User: A phenylalanine sits beside a glycine at this site on the GatB/YqeY domain-containing protein from Lactobacillales. How does my 82-residue minibinder meet it?

Target sequence: MKAKDKESLAVLRMLKAALQNDQISKGNELSEDEELTVLSREMKQRRESLAEFKDAGREDLVEQTEAAMNLVGNYLPQQLSVNELKAIIQEAITKVDAKSMKDFGKVMGVVVPLTKGKADGNEVNRLVKELLNA

Starting binder: SINPANLSPEERERHDAELSRLYMQLMSLQERADAIRRAIRQLRLRAPGSPRAQRAIARLQEQLRIVERQIDEVEREIARLQ

In silico complex, binder last:
């Protein structure tokens, strides 16, 4: 077995463990949206680790993390750009006739289903707040 | 799920306010969960193999489970209102 194949299996086992832990916590099999949420969380954690390892000068961990992120990315849909995300949010604001932060929940109710698995939830939240206050 | 079209104007205002409060609560809980995850990663990076760090990680993991349960509860309430 090649070293790359062993690393790939290790990443796949880690993903299976993350999915199993969330399934146990919820008490049911995960829906496709719930699986995407777990995978998106795993990708975000690795992206943050990558930044931390770069700052620490740990190039060995950078390379391992980048390899893991490439494998996790095979299971996620293509991610939305900032411009694509803003367009979705603006359309949602128009659709629900949002005027202010009082409408935050209505906007989020439209945006969340369209962006699950395709964007960082904290970025979505920040951009919705930004565009409602513009 | 509640259909907002069947609510009076006052009931719709309360429904929309509650939905907004729940999404803001969800955002706050998600930020807290992310902060706990970062703290765990820093302990593993800066103090690998430390028994003191492992005890701190175990406490943080328990806090994370609590926050994740709270997230699930808020998500269920949001689904009920929509």
């Amino acid at each position: 077995m090649k070293a790359k194949d062993k690393e790939s299996l290790a990443v796949l086992r880690m993903l299976k463990a993350a999915l199993q832990n969330d399934q146990i916590s919820k008490g049911n099999e995960l829906s496709e949206d719930e699986e995407l949420t777990v995978l998106s969380r795993e990708m975000k954690q690795r992206r943050e680790s990558l930044a931390e390892f770069k700052d620490a000068g740990r190039e060995d961990l950078v390379e391992q993390t980048e390899a893991a992120m490439n494998l996790v990315g095979n299971y996620l849909p293509q991610q939305l750009s900032v411009n694509e995300l803003k367009a979705i949010i603006q359309e949602a604001i128009t659709k629900v006739d949002a005027k202010s932060m009082k409408d935050f929940g209505k906007v989020m109710g439209v945006v969340v289903p369209l962006t699950k698995g395709k964007a960082d939830g904290n970025e979505v939240n920040r951009l919705v707040k930004e565009l409602l206050n513009a | 799920s509640i259909n907002p079209a069947n609510l009076s104007p006052e009931e719709r205002e309360r429904h929309d306010a509650e939905l907004s409060r729940l999404y803001m609560q969800l955002m706050s809980l998600q930020e807290r969960a992310d902060a706990i995850r970062r703290a765990i990663r820093q302990l593993r990076l800066r103090a690998p193999g430390s028994p003191r760090a492992q005890r701190a990680i175990a406490r943080l993991q328990e806090q994370l489970r609590i926050v994740e349960r709270q997230i699930d509860e808020v998500e269920r309430e949001i689904a009920r209102l929509q």

Model: The structures and outcomes here are all computed, so however believable, none is a measurement. That phenylalanine, target F104, forms a patch with G105, M108, G109 and V112, covered by Y23 on the binder's first helix. Farther along, binder D34 and R41 form salt bridges with the target, and binder L45 meets target F53. From the second helix, binder D72 pairs with target K26.

User: What does D16->E/R37->K do to the binder?

Model: It is expected to reduce affinity greatly. Binder D16 originally forms a salt bridge with target K106, while binder R37 lies against target R41 and Q45. Both mutations preserve charge, yet the candidate cannot be placed reliably, so contacts cannot explain the loss.

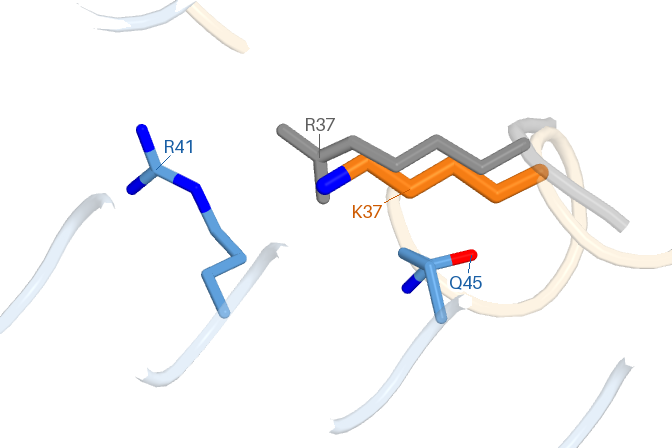
R37->K near target R41 and Q45, with the old side chain gray, the new one orange and target residues blue. Here and below, any dashes link polar atoms that lie close in one sampled model; the text goes by what most predictions agree on, which may be fewer bonds.

User: And L45->K?

Model: The calculation disfavors it. Leucine's contact with target F53 gives way to a salt bridge with target E52, which loses its bridge to binder R41. The candidate seems to surrender nonpolar contact merely to exchange charge partners.

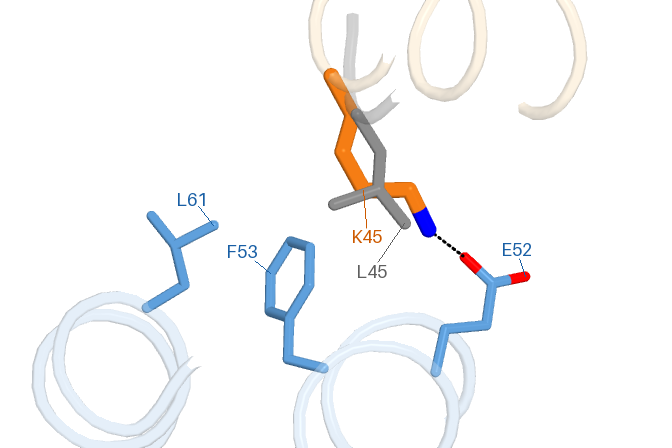
L45->K beside target E52, F53 and L61.

User: How does S20->D/Q42->N fare?

Model: It is strongly disfavored. In the starting binder, S20 hydrogen-bonds to the backbone of target K102 and G105, and Q42 to target E52. No dependable arrangement emerges afterward. Aspartate may suit that backbone poorly because it cannot donate a hydrogen bond, but neither mutation is isolated.

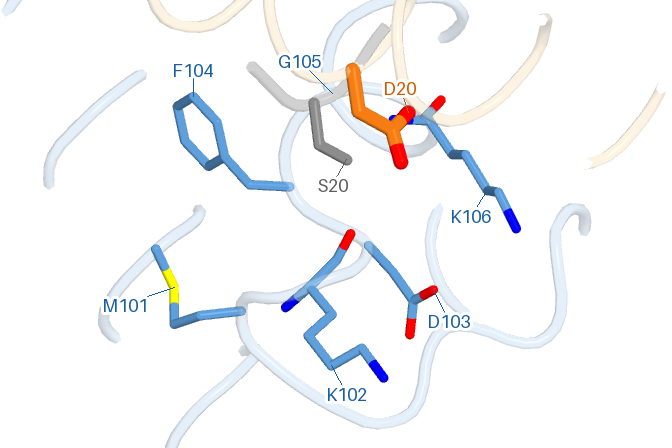
S20->D with target residues M101 through K106.

User: What about L19->F?

Model: Affinity is expected to fall. Leucine on the first helix rests against target G105, and phenylalanine reaches K106 as well. The added contact does not explain the loss, though a rigid ring may fit less comfortably here.

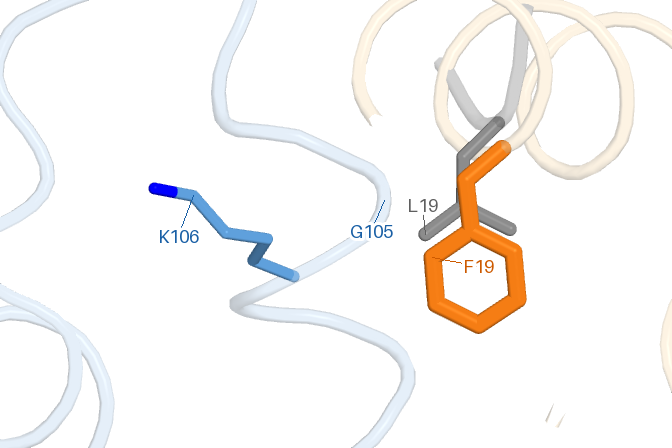
L19->F next to target G105 and K106.

User: What happens with Y23->F?

Model: Predicted affinity is essentially unchanged, so the starting design remains the current lead. The ring still covers target F104, G105, M108 and G109 but loses V112, while binder R38 gains contact with target E48. The hydroxyl appears dispensable.

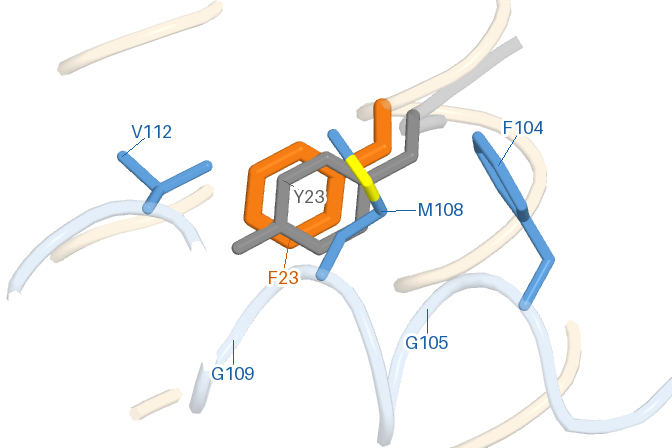
Y23->F among target F104, G105, M108, G109 and V112.

User: And D34->T?

Model: A large reduction in affinity is expected. Aspartate pairs with target K44 and hydrogen-bonds to target N122. Threonine keeps the N122 bond but trades the salt bridge for a hydrogen bond and contact with target E48, and binder R37 stops resting against target R41. Threonine's branching near the backbone may suit the helix poorly, though the contacts leave the size of the loss unexplained.

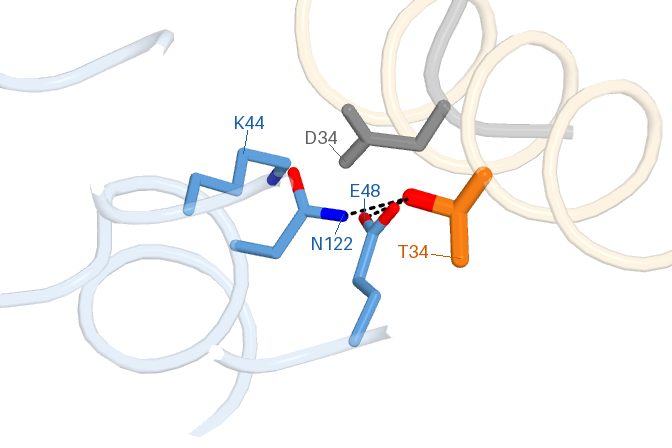
D34->T with target K44, E48 and N122.

User: What comes of S20->N/D72->Y?

Model: This pair is expected to enhance affinity and becomes the current lead. Where serine bonds to the backbone of target K102 and G105, asparagine bonds to that of F104 and G105 and nestles against the glycine. Binder Y72 replaces the salt bridge to target K26 with side-chain packing, plus hydrogen bonds to that residue's backbone and target N28.

Binder M24, M27 and Q30 also gain contacts with target M101, F104 and N122, respectively, while binder D16 loses its salt bridge. An amide plausibly suits the accessible backbone around a glycine, but either mutation could be responsible.

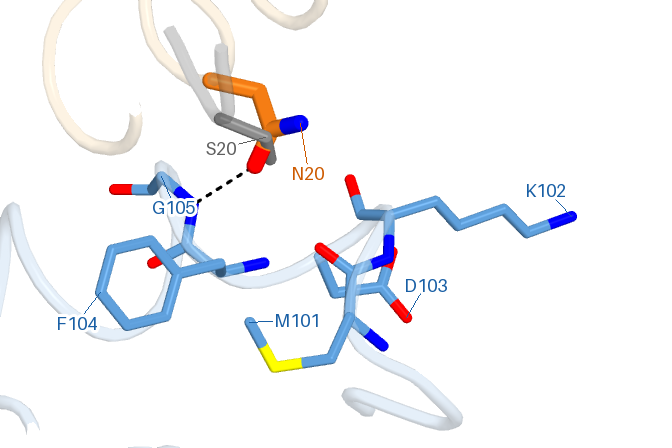
S20->N alongside target residues M101 through G105.

User: How does Y23->Q/R41->Q compare with that lead?

Model: It is disfavored. Binder Q23 retains target F104, G105 and M108 but misses G109 and V112. Binder Q41 hydrogen-bonds to target S49, giving up arginine's contacts with target Q45 and salt bridge to E48. Either loss could matter, and a new bridge from binder E68 to target R41 apparently does not compensate.

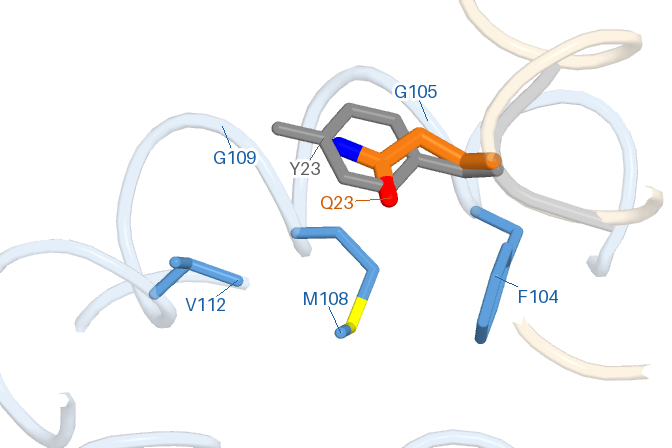
Y23->Q facing target F104, G105, M108, G109 and V112.

User: And N20->L/Y72->W?

Model: These mutations are expected to reduce affinity. Binder L20 touches target M101 and F104 without asparagine's backbone bonds. Binder W72 stays against target K26 but lacks tyrosine's hydrogen bonds. Nonpolar contact may be a poor substitute at one or both positions, although contacts elsewhere also rearrange.

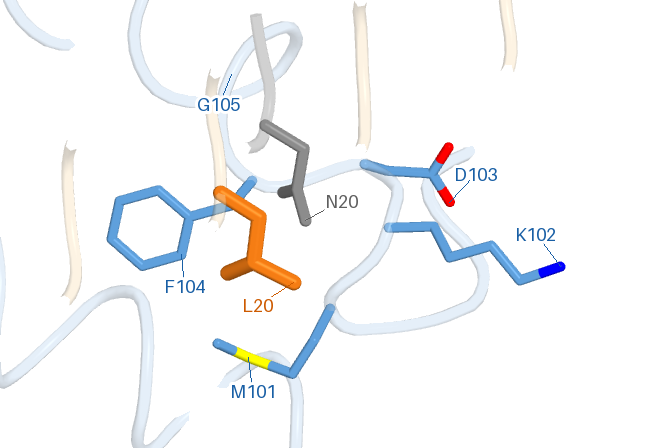
N20->L near target residues M101 through G105.

User: What does M27->A do?

Model: The calculation shows no real preference, and the current lead stays. Methionine on the first helix spans target F104, N125 and K129, whereas alanine reaches only N125. Those extra contacts seem to contribute little.

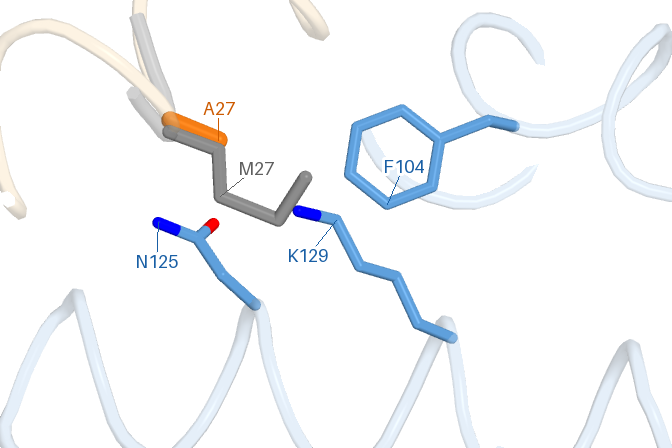
M27->A with target F104, N125 and K129.

User: How about E31->D?

Model: Lower affinity is predicted. Glutamate on the first helix only grazes target N122 and K129. The shorter aspartate hydrogen-bonds to N122, but binder Q30 loses its backbone bond to that same residue, so the new bond may displace a more useful one.

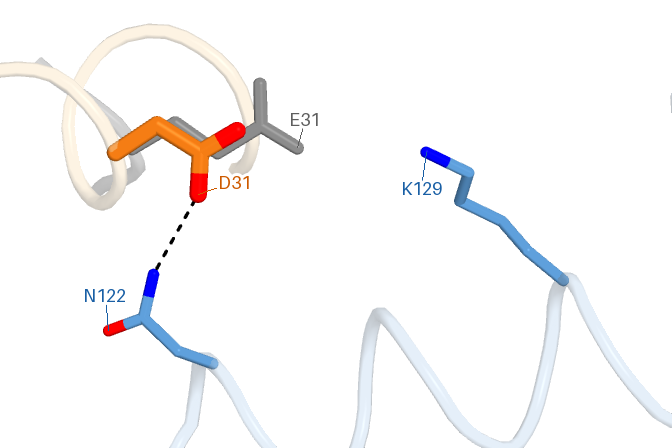
E31->D beside target N122 and K129.

User: And Y23->S?

Model: The calculation disfavors this candidate. Of tyrosine's patch, serine retains only target F104 and M108, and the binder shifts. Despite some new contacts, binder N20 and M27 lose interactions with target F104, and binder M24 leaves target M101. Since phenylalanine is tolerated here, a large ring probably helps seat this stretch of helix.

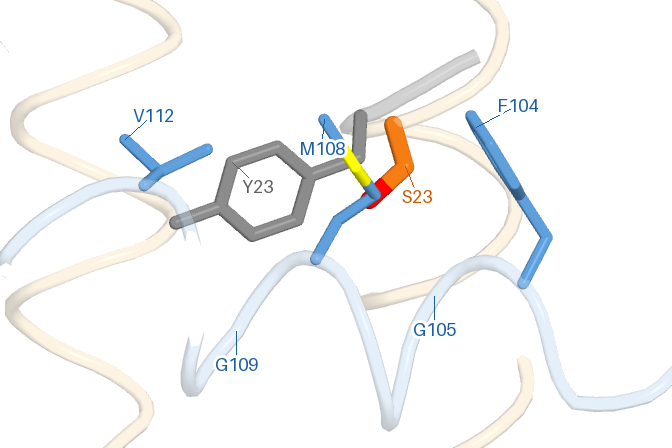
Y23->S among target F104, G105, M108, G109 and V112.

User: What is predicted for D34->L?

Model: Affinity is expected to stay about level, and the mutation is not kept. Leucine touches target E48, dropping aspartate's bonds to target K44 and N122 but also its proximity to negatively charged target D120. Binder R37 gains a salt bridge with target E48. These changes may cancel, which suggests that losing the K44 bridge does not alone explain threonine's result.

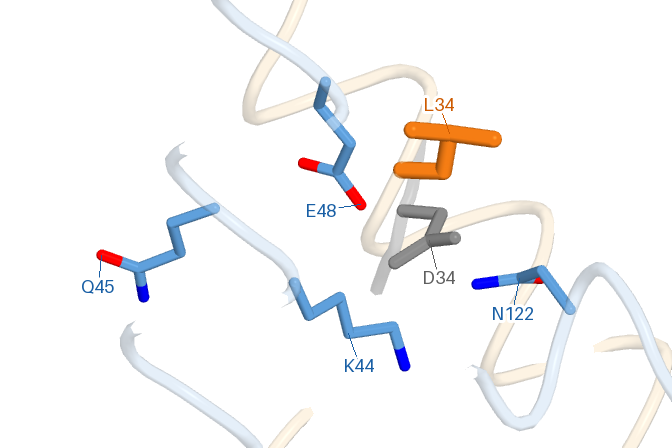
D34->L near target K44, Q45, E48 and N122.

User: And E68->Q?

Model: The calculation favors it, and it joins N20 and Y72 in the current lead. Glutamate on the second helix sits near target D22, another negative charge. Neutral glutamine settles against target D22 and S25, and binder Y72 gains contact with both, including a hydrogen bond to D22. Removing the repulsion probably lets this helix fit more closely.

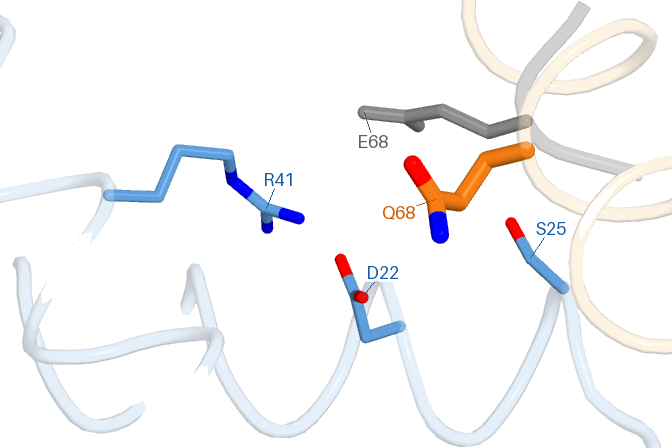
E68->Q with target D22, S25 and R41.

User: What about L45->F?

Model: Little change in affinity is expected, so leucine stays. It contacts target E52 and F53, while phenylalanine contacts target F53, A56 and L61. Taken with the lysine result, this suggests that nonpolar character matters more than size.

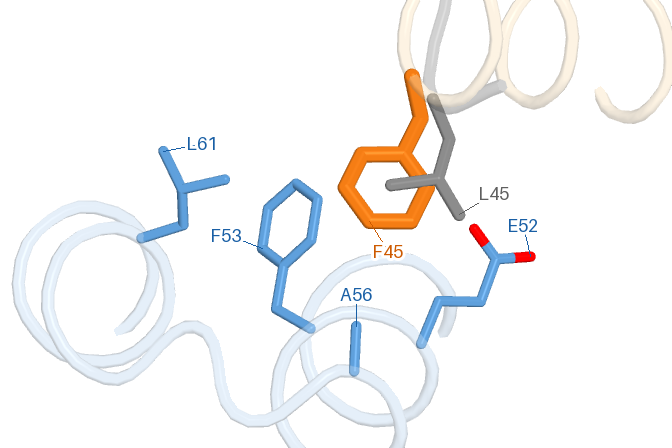
L45->F beside target E52, F53, A56 and L61.

User: How does Q30->L fare?

Model: It is neither favored nor disfavored, and is not adopted. On the first helix, Q30 hydrogen-bonds to target N125 and, through its backbone, to N122, which leucine merely brushes. New contacts from binder M27 to target M108 and binder Q68 to target D22 may offset that loss.

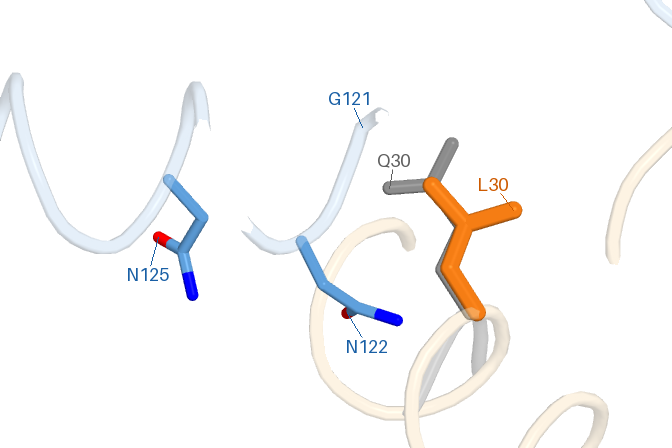
Q30->L near target G121, N122 and N125.

User: And the combination Q30->L/Q54->E?

Model: Predicted affinity is again about the same, leaving the current lead in place. Binder L30 forfeits the same hydrogen bonds. Position 54 on the second helix makes no lasting target contact as either residue, which probably explains why its new charge matters little.

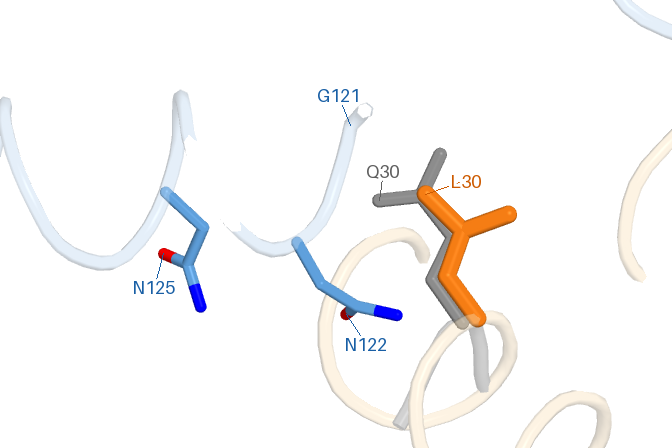
Q30->L in the paired candidate, with target G121, N122 and N125.

User: What happens with M27->K?

Model: The calculation is indifferent, so methionine remains. Lysine preserves contact with target F104 and N125, presumably through its long carbon chain, while placing a positive charge near target K129 at no evident net cost.

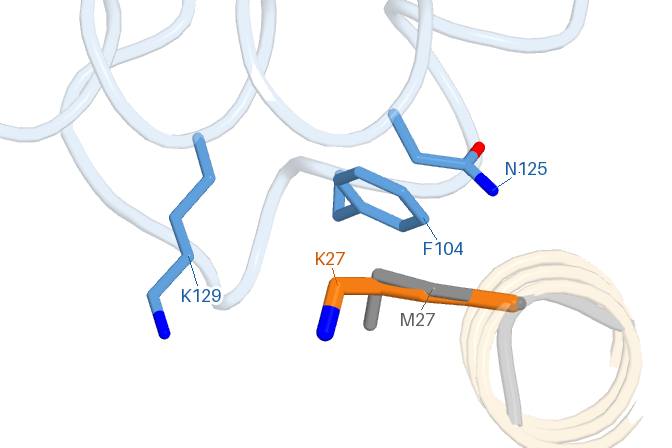
M27->K alongside target F104, N125 and K129.

User: And M27->F/E75->Q?

Model: This candidate is expected to reduce affinity. Binder F27 keeps target N125 but exchanges F104 and K129 for N122, and binder Q30 loses its bond to target N125. On the second helix, Q75 loses glutamate's salt bridge to target K116, along with its repulsion from target E34. Either the ring's bulk or the missing bridge could be the cause.

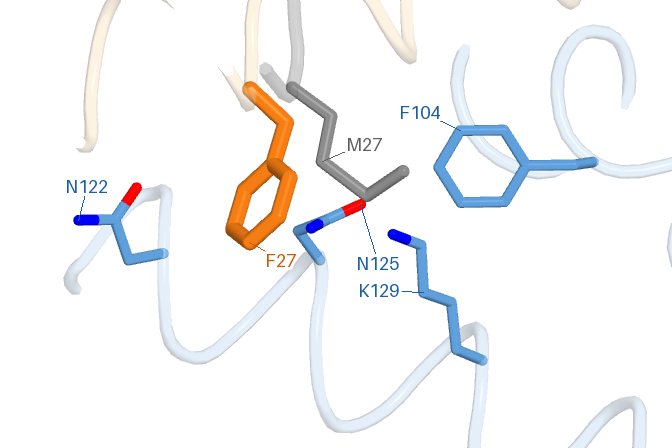
M27->F with target F104, N122, N125 and K129.

User: Which design comes out best overall?

Model: The one carrying S20->N/E68->Q/D72->Y. It is expected to enhance affinity greatly over the start, and its interface is modelled with confidence.

Final binder: SINPANLSPEERERHDAELNRLYMQLMSLQERADAIRRAIRQLRLRAPGSPRAQRAIARLQEQLRIVQRQIYEVEREIARLQ

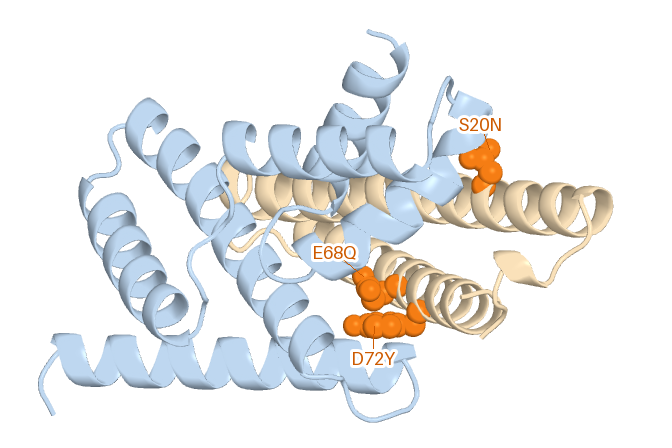
The final complex, with the target pale blue, the binder pale orange and the side chains changed by S20->N/E68->Q/D72->Y as orange spheres.

User: What does this target want from a binder?

Model: On the binder's first helix, the predictions favor an aromatic ring at 23 over the patch around target F104 and G105, and a nonpolar residue at 45 against target F53. On the second, they favor neutral glutamine over glutamate at 68, beside target D22. They also favor binder N20, which bonds to target backbone, together with Y72, which lies across target D22, S25 and K26, though the evidence covers those two only as a pair.

Binder R41 and E75 supply salt bridges that may be worth keeping, but neither is changed alone. There is latitude in the binder for alanine or lysine at 27 and leucine at 30 or 34. The predictions argue against serine at 23, lysine at 45, phenylalanine at 19, aspartate at 31 and especially threonine at 34, and strongly against the pairs D16->E/R37->K and S20->D/Q42->N.